The target is ribonuclease VapC from Bacteria candidate phyla.

Target sequence: MACAGPMSRILVDSSIWIEFFRRPSAPVSLVLDGLLAHRLVCTTGVIKGEVVPGARTPKDFRRLKRLFDALPLAPERDGFWTHVTRFQYRLRRNGILDIGIPDLMVATVAIQNRKTLFSADEDFPRMAPFIPLRLFTP

Starting binder: DIKRLLKALARDPKNERIKRRLERAVVRALRRQGYDPKNIKSAFTIRDGKPAFSIVFNDGDTDYLVVVILNDDDELVVEVYPIEAAEPRR

Every structure and binding outcome here is predicted by computation, and none is measured.

## Variant 1: I83V

I83, on the binder's fourth strand, rests against the target's R9 and L40. With valine there, predicted binding is essentially unchanged. The shorter side chain keeps R9 and trades L40 for I10, apparently an even exchange, so the starting design remains the template for the next swap.

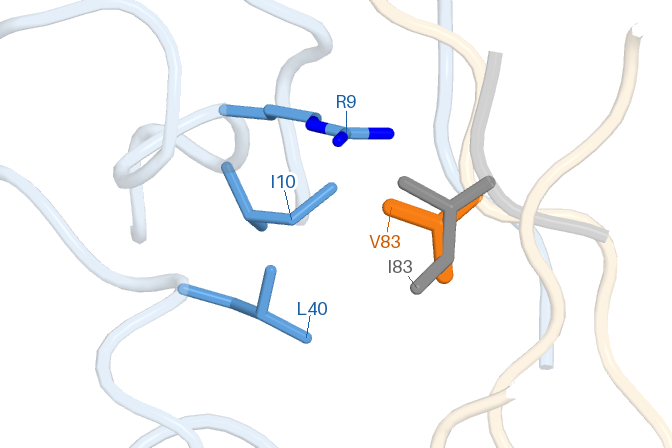
I83V beside target R9, I10 and L40, with the old side chain gray, the new one orange and the target's residues blue. In every panel, a dashed line is a polar contact in that particular model; the text counts only contacts that most of the models share.

## Variant 2: K50R

On the second strand, K50 lies against target S25. Arginine performs about the same in silico and is not kept. It only grazes S25, while binder D48 picks up target P24. The positive charge survives the swap, and neither side chain forms a salt bridge.

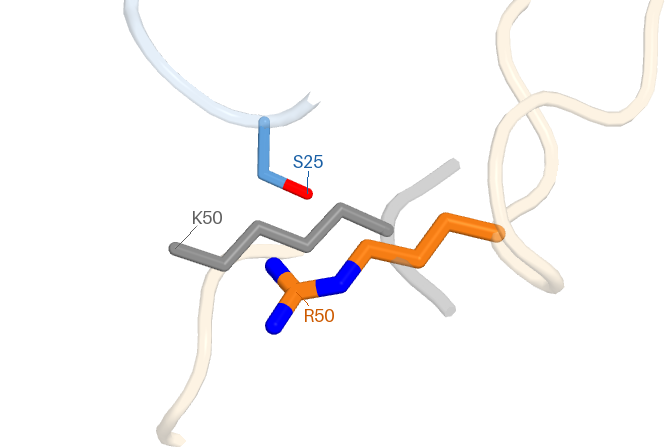
K50R near target S25.

## Variant 3: A43Y

A43, on the first strand, sits against H38 in a target helix. The tyrosine variant is predicted to bind worse. The ring contacts target A37 instead, and although binder D48 gains target P24, binder T45 loses its hydrogen bond to target D33. Tyrosine is probably too bulky for this spot.

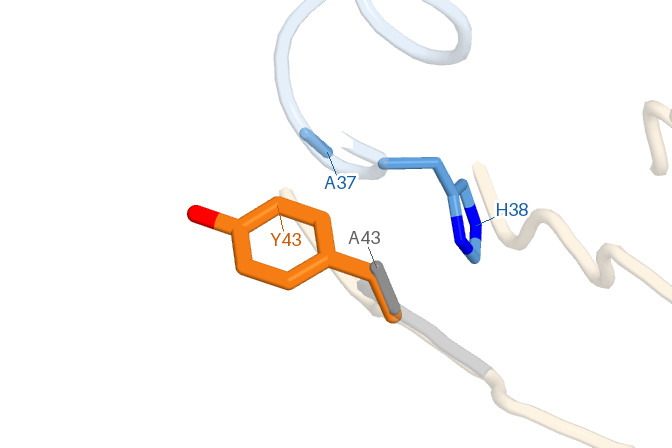
A43Y with target A37 and H38.

## Variant 4: A43G

This swap removes the methyl group with which A43 meets target H38. It is a predicted loss. Glycine hardly reaches H38, and hydrogen bonds disappear between binder T45 and target D33 and, through the backbone, between binder S54 and H38. Glycine's flexibility may loosen the strand as well as leaving a gap.

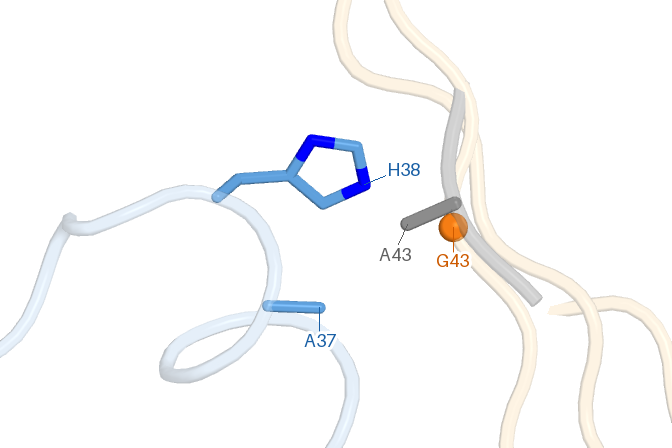
A43G with target A37 and H38.

## Variant 5: T45V

T45, also on the first strand, touches target D33 and hydrogen-bonds to it. Valine is about as likely to bind, by the model, and the template stays. It has threonine's shape without the hydroxyl and still leans on D33, while binder D48 gains target P24. The hydrogen bond seems dispensable.

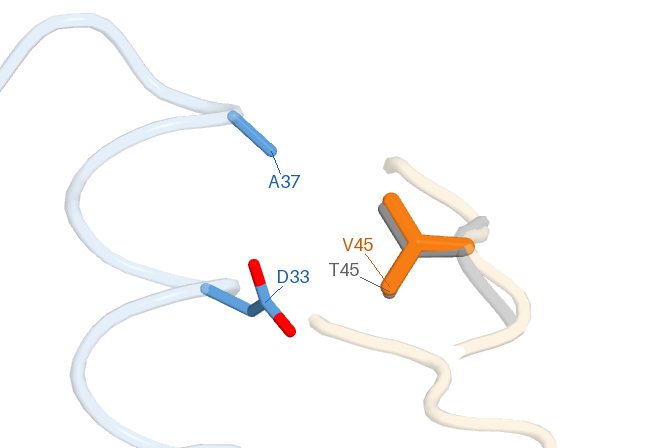
T45V beside target D33 and A37.

## Variant 6: Y81V

Y81, on the fourth strand, covers the target's V31, F136 and P138. Valine makes no real difference to predicted binding and is not adopted. It gives up V31 but keeps F136 and P138, suggesting that a smaller nonpolar group can serve this hydrophobic patch.

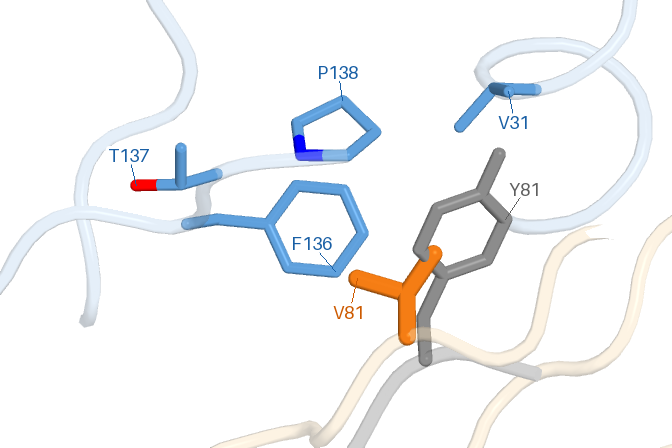
Y81V against target V31, F136, T137 and P138.

## Variant 7: P82V

Next along that strand, P82 only brushes target F136. The valine variant outperforms the template in silico and replaces it. V82 merely skims target T116, F136 and T137, so the benefit is probably indirect: valine suits a strand and restores the backbone NH that proline lacks. Elsewhere, binder K50 gains target L30, binder Y81 gains target T137, and binder D72 forms a salt bridge with target R23, while binder T45 loses its hydrogen bond to target D33.

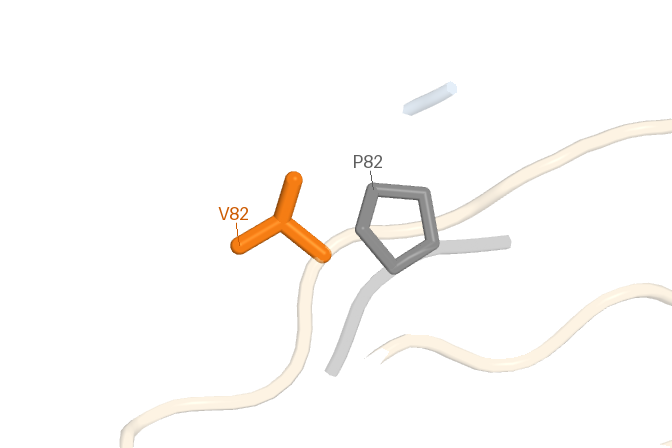
P82V, with no target residue close enough to be drawn.

## Variant 8: Y81N

In the new template, Y81 spans target V31, F136, T137 and P138. With asparagine, predicted binding is weaker. Only F136 and P138 stay in contact, and the interface shifts around target P27 and L30. Valine held the same pair without penalty, though on the earlier template, so the likelier problem is a polar amide against nonpolar rings.

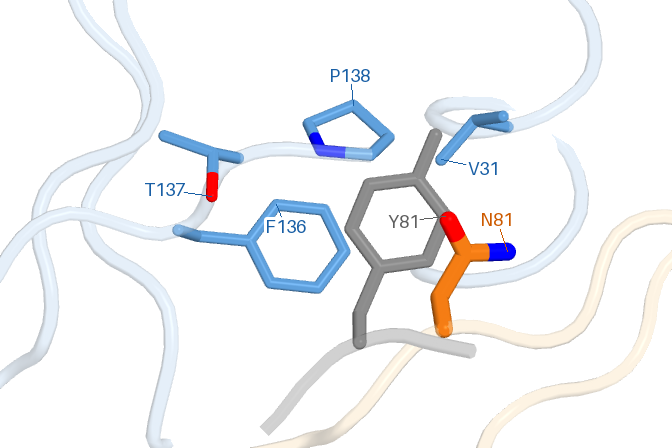
Y81N against target V31, F136, T137 and P138.

## Variant 9: T45I

T45 now makes only glancing contact with target D33 and A37. Isoleucine underperforms in silico. It presses against D33, and the binder loses the contacts with target L30, R23 and T137 that arrived with V82. Since valine was tolerated on the earlier template, the extra carbon may be nudging the binder out of position.

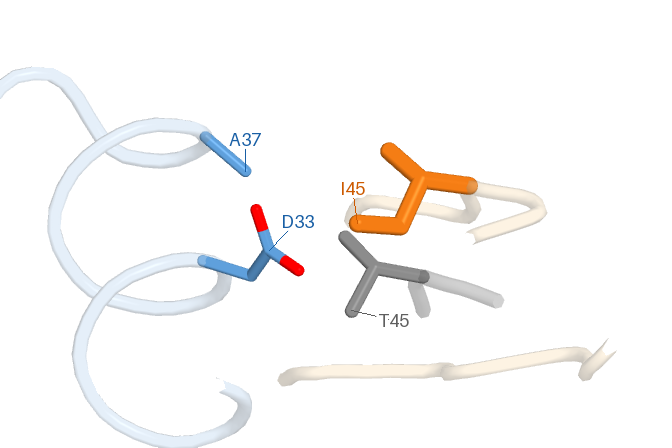
T45I beside target D33 and A37.

## Variant 10: A43V

A43 still rests on target H38. Valine leaves predicted binding about level and is not carried forward. It keeps H38 and adds target A37, while binder R47 settles closer against target D33. Taken with glycine and tyrosine, this suggests that the position wants a side chain, but a small one.

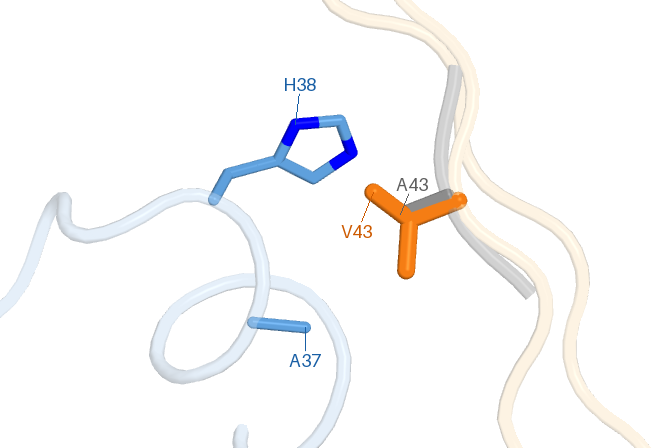
A43V with target A37 and H38.

## Variant 11: V67K

V67, on the third strand, meets V31 of a target helix. The lysine variant is far less likely to bind, by the model. K67 contacts target L30 instead, binder K50 comes off target S25 and L30, and binder I69 comes off target P27. New hydrogen bonds to target D33 and S25 do not compensate. The probable cost is an unpaired charge in a hydrophobic part of the interface.

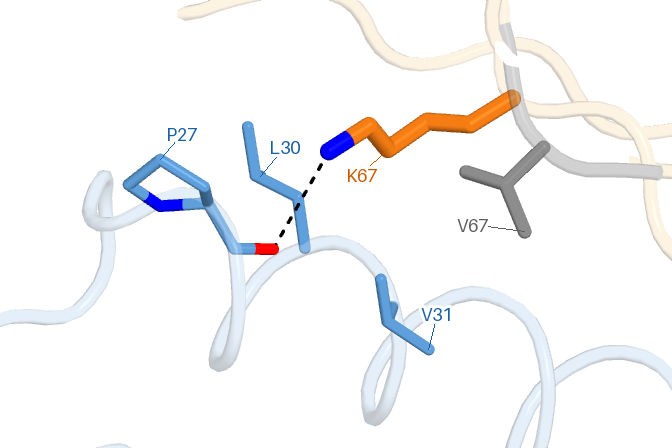
V67K among target P27, L30 and V31.

## Variant 12: R47S

R47, on the first strand, lies against target F20 and P24 and forms a salt bridge with target D33. Serine is predicted to bind about equally well, so the template stands. It keeps P24 and hydrogen-bonds to D33, and binder D48 also reaches P24. A short polar group can apparently stand in for the salt bridge.

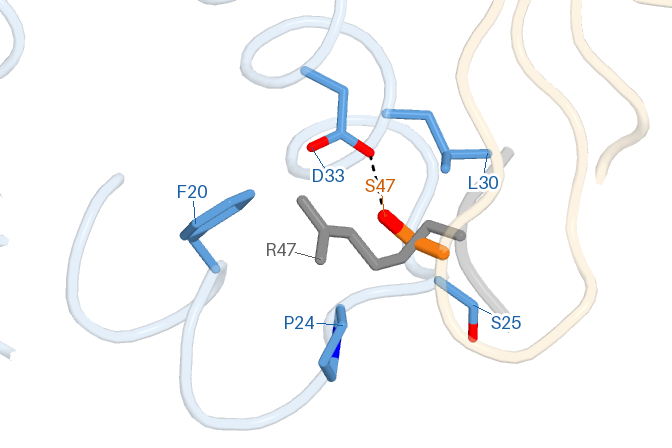
R47S with target F20, P24, S25, L30 and D33.

## Variant 13: V56M

On the second strand, V56 touches target H38. Methionine brings neither a predicted gain nor a loss, and is not kept. It reaches target L40 as well as H38, and binder L65 also meets H38. There seems to be room here, but the added contacts do not translate into a benefit.

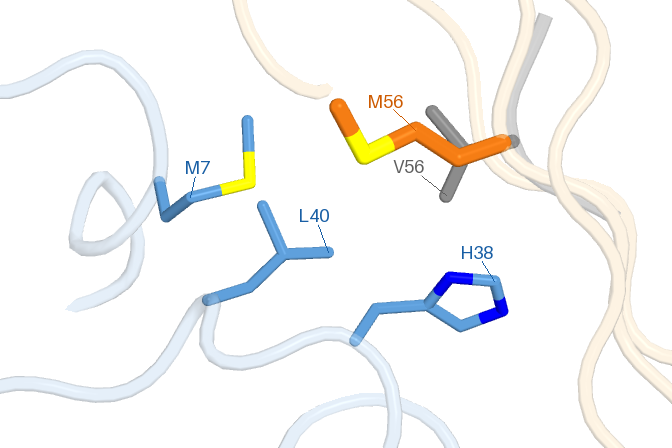
V56M near target M7, H38 and L40.

## Variant 14: Y81D

This variant places aspartate where Y81 covers target V31, F136, T137 and P138. The result is a large predicted loss. D81 retains only F136 and P138, just as valine and asparagine did, so chemistry is a better explanation than contacts. A carboxylate is costlier to strip of water than an amide, which fits its steeper penalty on this nonpolar surface.

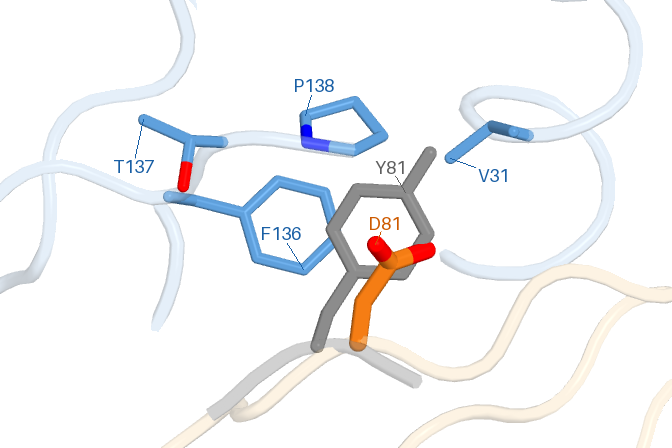
Y81D against target V31, F136, T137 and P138.

## Variant 15: I55M

I55, on the second strand, is at the fringe of contact with target H38. Predicted binding holds steady with methionine, and the template is unchanged. M55 is just as marginal, and the side chain probably faces away from the target.

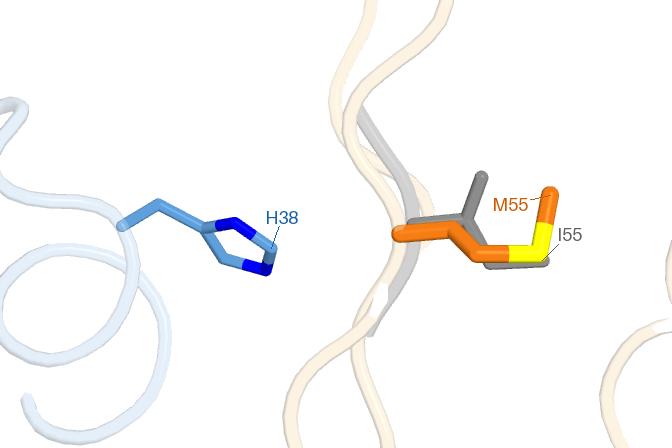
I55M near target H38.

## Variant 16: E87D

E87, in a loop near the binder's C-terminus, has no consistent partner on the target. Aspartate ties with the template in silico and is not retained. It forms a salt bridge with target R114, while the one between binder D72 and target R23 disappears. The two may cancel, or neither may matter much.

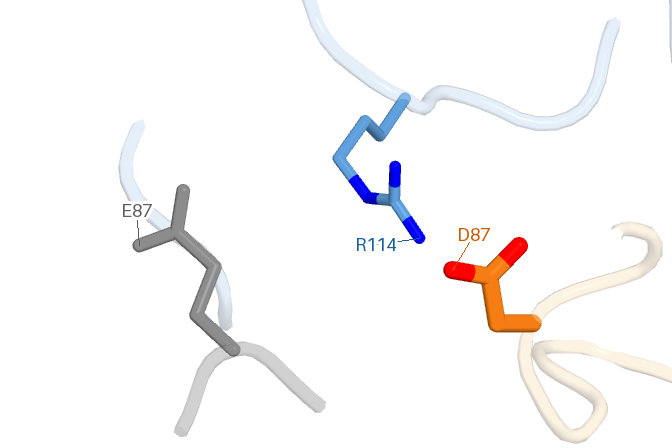
E87D near target R114, with the old binder laid onto the new pose.

## Variant 17: L65F

L65, on the third strand, contacts L35 in a target helix. With phenylalanine, predicted binding is stronger, and the swap is kept. The ring holds L35 and adds target G34, H38 and F136, although binder D72 loses its salt bridge to target R23. It likely fills space that leucine left open, lying close to the helix where G34 has no side chain and reaching across to F136.

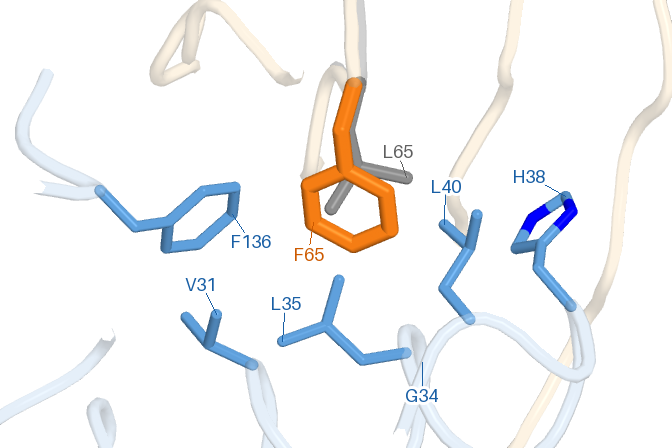
L65F among target V31, G34, L35, H38, L40 and F136.

## What this target wants

The best design carries P82V and L65F. It is predicted to bind far better than the start, with a confidently modelled interface.

Final binder: DIKRLLKALARDPKNERIKRRLERAVVRALRRQGYDPKNIKSAFTIRDGKPAFSIVFNDGDTDYFVVVILNDDDELVVEVYVIEAAEPRR

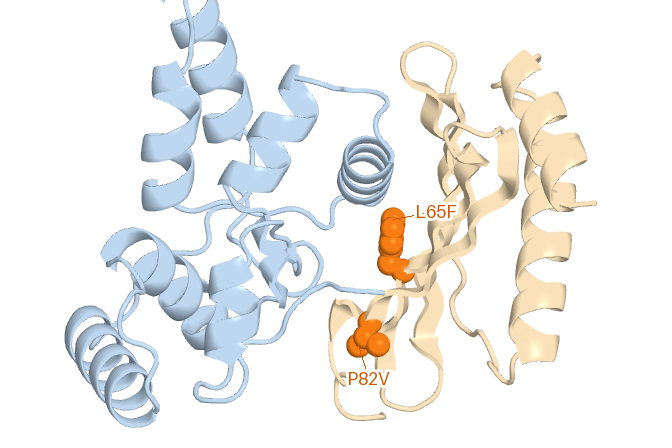
The final complex, with the target pale blue, the binder pale orange and the side chains that differ from the start as orange spheres.

The predictions favor a sheet that lays nonpolar side chains over the target's helical L30, V31, G34 and L35 and its C-terminal F136 and P138. On the binder, that means phenylalanine at 65, a hydrophobic residue such as valine at 67, and tyrosine or valine at 81, with valine rather than proline at 82. Binder I69 extends this surface to target P27 and L30, and binder S54 hydrogen-bonds to target H38, though neither was varied.

Along the first strand, the model prefers small side chains: alanine or valine at 43, and threonine or valine at 45. Binder positions 47, 50, 55, 56, 83 and 87 tolerate the alternatives tried. Binder D63 and E84 pair with target R9, and E84 also with target R134. Those residues are untested, and salt bridges elsewhere come and go without tracking the outcome.

The swaps to avoid, by these predictions, are glycine or tyrosine at 43, isoleucine at 45, asparagine at 81 and, above all, a charge facing the hydrophobic patch, as with lysine at 67 or aspartate at 81.